The binder covered a mixed surface of helices, strands and loops on the type IV restriction endonuclease Mrr domain-containing protein from Bacillaceae. Leucines and aromatic residues made up much of this site, alongside polar and charged side chains.

Target sequence: MEELRQSSINQIDQMNGRQFEEYSSSLYESLGYHTEVTKESGDFGADLILKNNDETIIVQAKRYSNKVSIQAVQEIVAAKGFYSANHAWVVTNNYFTAPARKLADANDVLLLDRDLLIKLSAQVNRQNTQRPTKLEQSSL

Starting nanobody (VHH): QVQLQESGGGLVQAGGSLRLSCAVSGISADDLVMYWYRQAPGKQRELVAIIINERLIAYADSAKGRFTISRDNTKNTVYLQMDNLKPEDTAVYYCNAERNGNDYWGQGTQVTVSS

This is the structural model for those sequences.
Amino acid sequence: MEELRQSSINQIDQMNGRQFEEYSSSLYESLGYHTEVTKESGDFGADLILKNNDETIIVQAKRYSNKVSIQAVQEIVAAKGFYSANHAWVVTNNYFTAPARKLADANDVLLLDRDLLIKLSAQVNRQNTQRPTKLEQSSL
Amino acid sequence: QVQLQESGGGLVQAGGSLRLSCAVSGISADDLVMYWYRQAPGKQRELVAIIINERLIAYADSAKGRFTISRDNTKNTVYLQMDNLKPEDTAVYYCNAERNGNDYWGQGTQVTVSS
């Protein structure tokens, strides 16, 4: 169980940025959002658009080797205005710098870091029948 | 200042139900990632459920099918409905919230399931 969870985060760490955007989209669809991945370059600073009933959430998805800095927060703040979104998130396989956290608080941006990503991915089995590891199949 | 207050714990017979509440003050619960954890005597604290916004919900395997996390924004309260309770569900249940590097915990509420 623990080995499987660490293997999943290791696989995420090896994704490129586009793969991480698509992984994030699939994760949130499994959790009940309708998701759209924007253009490959991120149109107006959003990588994903999540919709659930009356809410629109815009998302920057950052697969980084280092902590995410204030630039990602600045980008999603600008995008929030363009998309008229109800909520703005930055999600990462890593952690955020203290300045990024402070800027996010000041601008009503929610930051979803590595620890939350691990928790969410452990609860969602998006391709159970196609998963390559045997340990995933034996847990239930 | 953000504060979490759990309530609704108690003694219940196996097969019964309890509803735990986590009242949030100082911030809207919709602005938080909210969790329920539990810790049985002699065991590590374990995740039970996650709610982000009203509808992004995830459960641990031990909770699926029996427990339901929800939020009432008019009361700024997060709930854990626990049905078909078993003696192994006996634990202190904690409400936890996080936002952008800040971490908030309630004091916990005891749930005891007798056979």

All structures and effects reported here came from computational prediction, not measurement. Residues are numbered sequentially along each chain, not by an antibody scheme. Each step changed the baseline, meaning the best design so far.

## Step 1: N53→D and A58→E

In the binder's CDR2, N53 lay against target W89 and A58 against target Q123. N53→D with A58→E gave a far worse predicted binder and was dropped. The variant could not be placed reliably. The added negative charge may have been unwelcome, but neither change was tested alone.

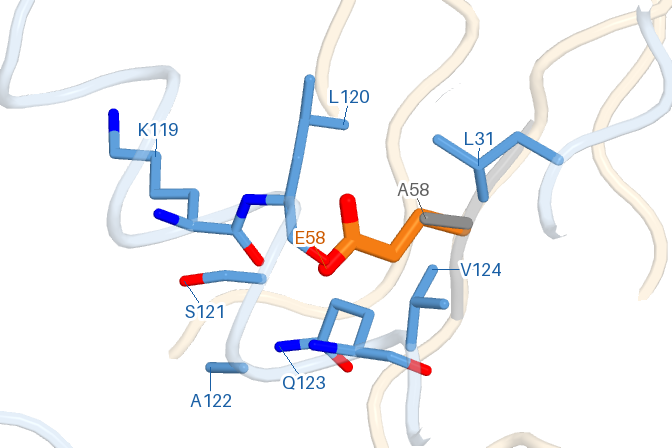
A58→E laid onto the earlier pose near target K119, L120 and Q123, with the old side chain gray, the new one orange and target residues blue. The close-ups each come from a single predicted structure, whose polar contacts are dashed; the description keeps to bonds found in a majority of the models.

## Step 2: I52→L

I52 of CDR2 rested on target W89 and L116. Upon I52→L, the complex was predicted to form less readily, so the baseline stayed. No dependable pose emerged to explain why. Leucine is similarly hydrophobic but branches differently, which may have fitted poorly with the loop as it then stood.

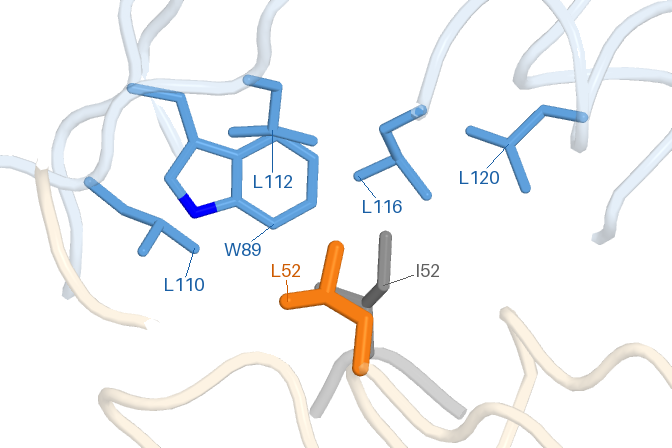
I52→L with target W89, L110, L112, L116 and L120.

## Step 3: L56→G and R99→L

L56 of CDR2 nestled among target Y28, L31, Y33, W89 and L120, while R99 of CDR3 formed salt bridges with target D105 and D108. With L56→G and R99→L, the complex was expected to form far less readily, and both were discarded. The pose was uncertain. A hydrophobic side chain and a charge were removed together, so this step could not apportion the loss.

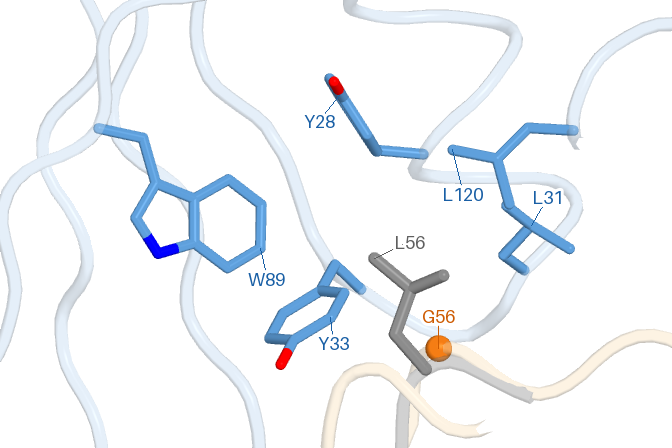
L56→G laid onto the earlier pose among target Y28, L31, Y33, W89 and L120.

## Step 4: I50→Y

I50 of CDR2 only grazed target K119 and L120. I50→Y made a far worse binder in the prediction and was not kept. Its contacts could not be established, but a large aromatic ring may have lacked room beside the target helix.

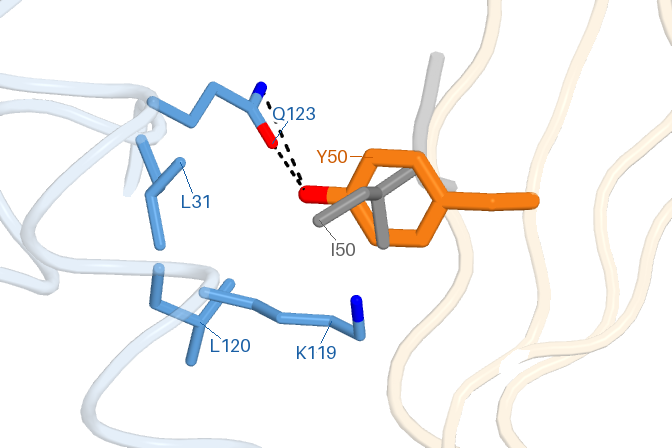
I50→Y with target L31, K119, L120 and Q123.

## Step 5: R55→G and A58→T

In CDR2, R55 leaned on target N52 and A58 on target Q123. Upon R55→G and A58→T, the modelled complex formed about as readily, leaving the baseline in place. G55 brushed target L31, G32, Y33 and N52, and T58 still met Q123. Binder D30 gained a hydrogen bond to target H87, and binder E98 no longer sat near the like-charged target D113. Small gains and losses may have cancelled.

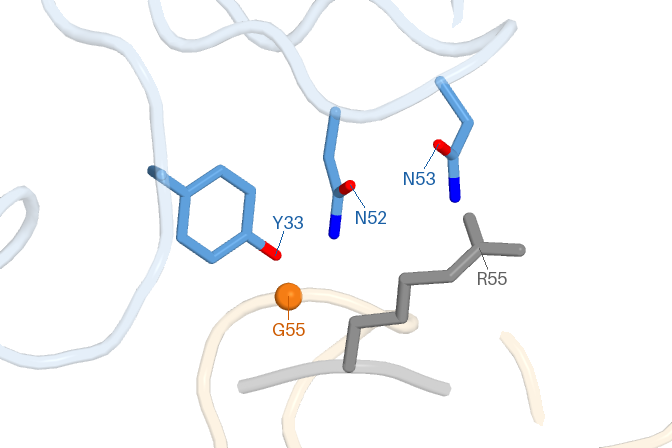
R55→G with target Y33, N52 and N53.

## Step 6: L56→F and I57→S

L56 of CDR2 occupied the hydrophobic patch around target Y33 and W89, and its neighbour I57 just reached target L31. With L56→F and I57→S, the complex was predicted to form less readily, and the pair was set aside. No trustworthy pose was available to distinguish crowding by phenylalanine from an effect of serine on the loop.

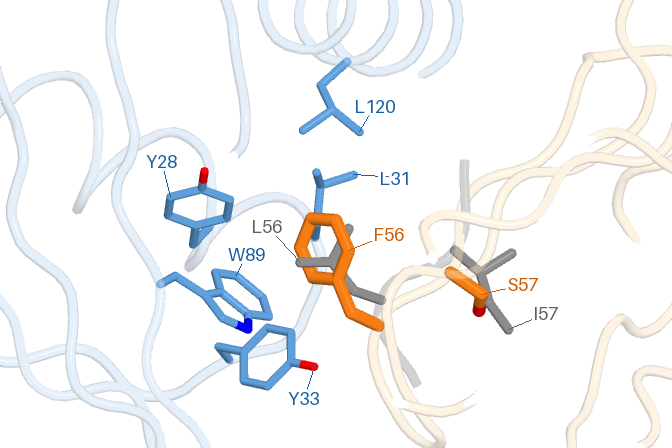
L56→F and I57→S with target Y28, L31, Y33, W89 and L120.

## Step 7: G101→D

G101 of CDR3 made glancing contact with target R101. G101→D produced a far worse computed binder, so the starting design remained the baseline. The variant's placement was unclear. Although aspartate could in principle pair with that arginine, the loop may have needed glycine's small size or backbone freedom.

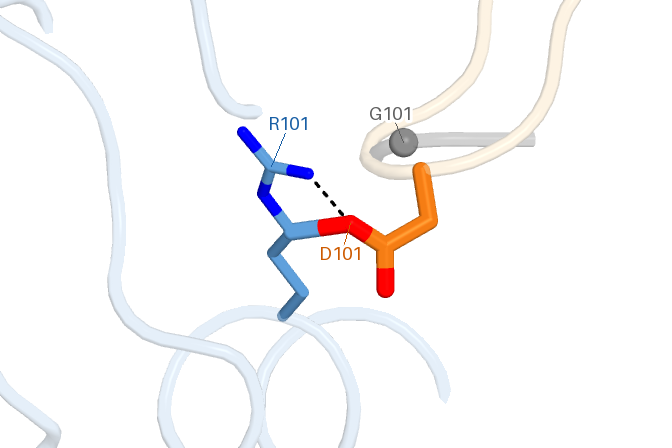
Binder G101→D beside target R101.

## Step 8: I52→L and N53→Q

In CDR2, I52 contacted target W89 and L116, and N53 also touched W89. Upon I52→L and N53→Q, the complex was predicted to form more readily, and this became the baseline.

L52 now lay against target W89, L110 and L112, and Q53 against target I57 and W89. Binder L47 and I50 gained packing on target K119 and L116 respectively, while the losses included binder Y37's hydrogen bond to K119. Since I52→L alone had fared worse, Q53 made the difference, perhaps through its longer reach. Whether it needed L52 was not tested.

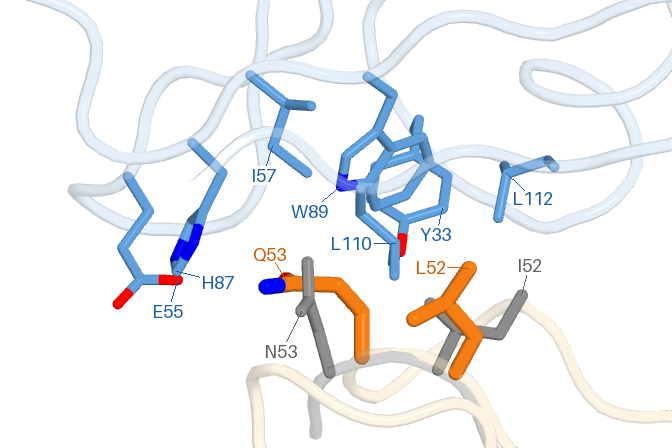
I52→L and N53→Q with target I57, H87, W89, L110 and L112.

## Step 9: R55→Q

R55 of CDR2 now lay along target L31, G32 and Y33 and hydrogen-bonded to target N52. R55→Q gave a worse predicted binder and was dropped. The nanobody adopted a different pose, with Q55 against target H87, W89 and L110, a hydrogen bond to W89 and a backbone hydrogen bond to Y33. These contacts did not explain the loss, and glycine's tolerance in step 5 argued against a strict need for arginine.

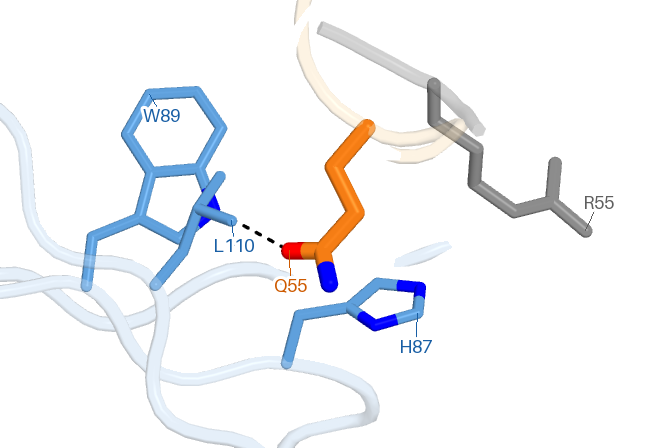
R55→Q with target H87, W89 and L110, the old binder laid onto the new pose.

## Step 10: E54→G

E54 of CDR2 hydrogen-bonded to target N52. Upon E54→G, the modelled complex formed more readily, and the change was carried forward. G54 had no lasting contact, but binder L52 gained a backbone hydrogen bond to target Y33, and binder Q53 took up hydrogen bonding with N52. Binder L52 lost target L110, and binder L56 lost target Y28 and L31. Glycine probably let the loop bend so that its neighbours bonded better.

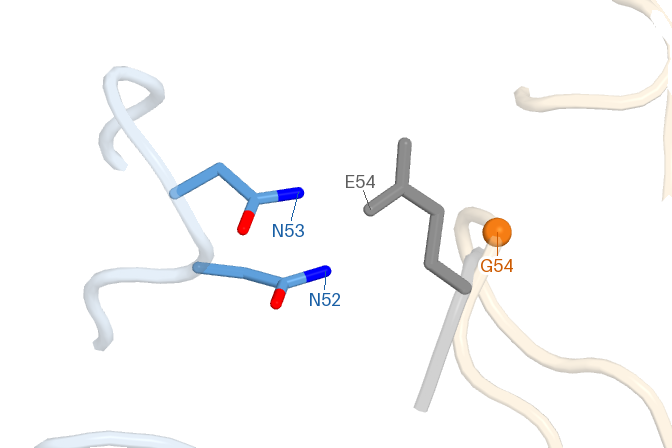
E54→G with target N52 and N53.

## Step 11: R99→P

R99 of CDR3 still paired with target D105 and D108. With R99→P, the complex was expected to form far less readily, so arginine stayed. P99 made no consistent contact, the pose shifted, and the backbone hydrogen bonds gained in step 10 disappeared. Binder D31 also came near the like-charged target D108. Losing the salt bridges was the likely cause, possibly compounded by proline's rigidity.

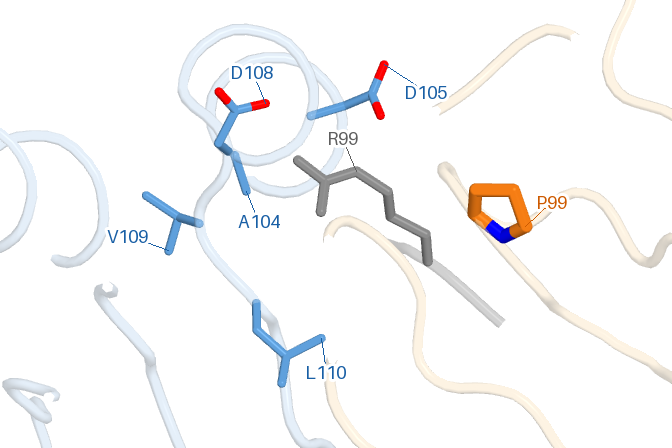
R99→P with target A104, D105, D108, V109 and L110.

## Step 12: Y59→N and R99→N

Y59 of CDR2 rested on target K119 and made a backbone hydrogen bond to target R126, while R99 of CDR3 bridged to target D105 and D108. Y59→N with R99→N yielded a far worse predicted binder and was discarded. In a shifted pose, N59 only skimmed target Q123 and N99 scarcely reached D105. This fitted a need for positive charge at binder position 99, though Y59→N may have contributed.

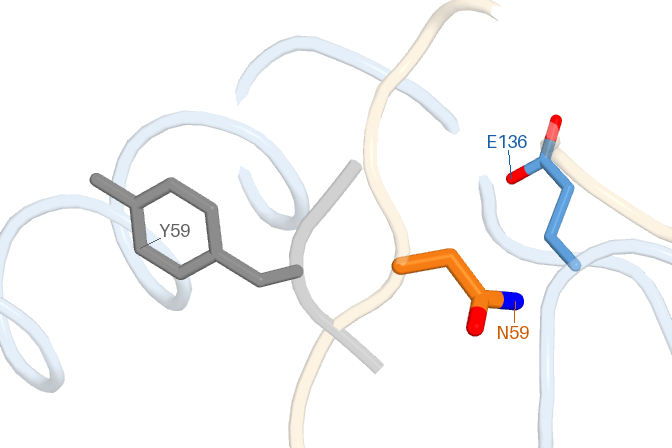
Y59→N with target E136, the old binder laid onto the new pose.

## Step 13: A58→T

A58 of CDR2 made a backbone hydrogen bond to target Q123. Upon A58→T, the complex was computed to form about as readily, and the baseline kept alanine. T58 preserved that bond, and binder N100 gained contact with target R101. A backbone interaction would plausibly accommodate either small side chain.

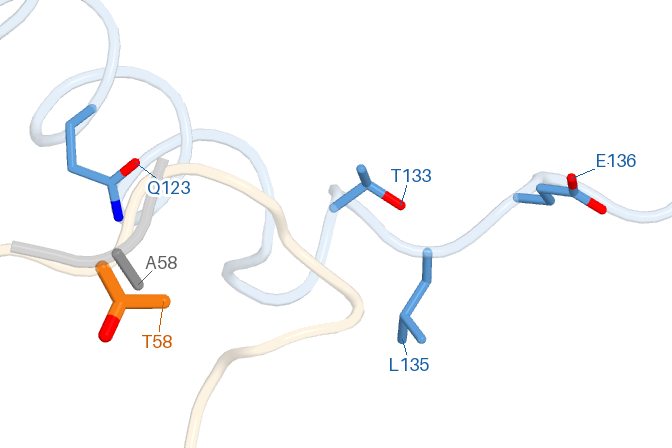
A58→T with target Q123, T133, L135 and E136.

## Step 14: L56→G

In this baseline, L56 of CDR2 no longer touched the target consistently. With L56→G, the complex was predicted to form more readily, and the variant became the baseline. The pose shifted, G56 and Q53 of the binder made backbone hydrogen bonds to target Y33, and binder L47 and I50 met target Q123 and L120 respectively. Binder L52 gave up its bond to Y33 and its contact with target L112.

Removing an idle side chain probably let the backbone approach the target. In step 3, the same change had removed a well-packed leucine and had come with the loss of R99.

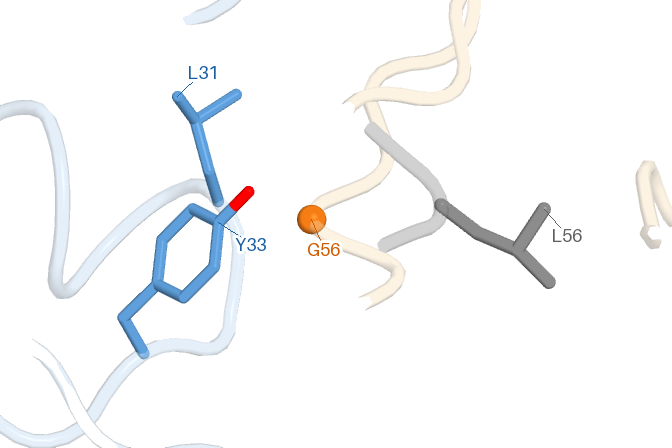
L56→G with target L31 and Y33, the old binder laid onto the new pose.

## Step 15: N100→E

N100 of CDR3 sat against target D105 and L111, hydrogen-bonding to D105 and to the backbone of V109 and L111. N100→E gave a far worse modelled binder and was not kept. The pose shifted, and E100 formed a salt bridge with target R101 instead. Glutamate's side chain cannot donate hydrogen bonds as asparagine's does, and it was probably repelled by D105.

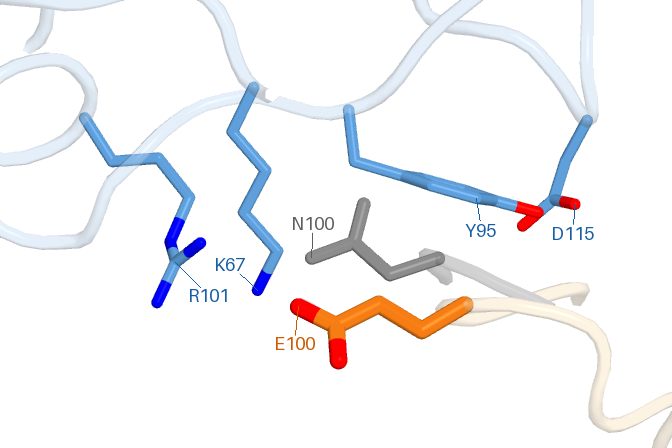
N100→E with target K67, Y95, R101 and D115, the old binder laid onto the new pose.

## The resulting design

The best design came from step 14 and carried I52→L, N53→Q, E54→G and L56→G. It was predicted to bind far better than the start, with a confidently modelled interface.

Final sequence: QVQLQESGGGLVQAGGSLRLSCAVSGISADDLVMYWYRQAPGKQRELVAIILQGRGIAYADSAKGRFTISRDNTKNTVYLQMDNLKPEDTAVYYCNAERNGNDYWGQGTQVTVSS

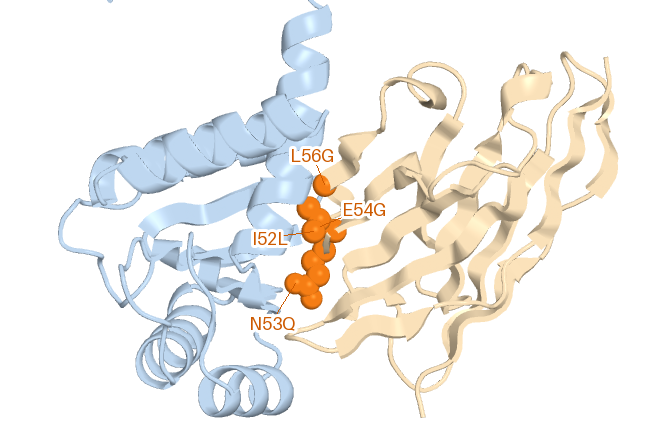
The whole final complex, with the target pale blue, the binder pale orange and side chains that differ from the start as orange spheres.

## What the target wanted

In CDR3, the predictions favored arginine at 99, facing target D105, and asparagine at 100, bonding to D105 and the backbone of target V109 and L111. In CDR2, they favored aliphatic side chains at 50 and 52 against the target's W89 and L120 patch, with L52 accompanied by Q53, whose amide reached target H87 and W89. Glycines at 54 and 56 suited this remodelled loop, which made backbone hydrogen bonds with target L31, Y33 and N52. Binder R55 ended up paired with target E55, and binder position 58 accepted alanine or threonine.

The predictions disfavored replacing binder R99, placing acidic residues at 100 or 101, and introducing tyrosine at 50, glutamine at 55 or L52 on its own. The pairs D53 with E58 and F56 with S57 also fared poorly, with no single change shown to be responsible.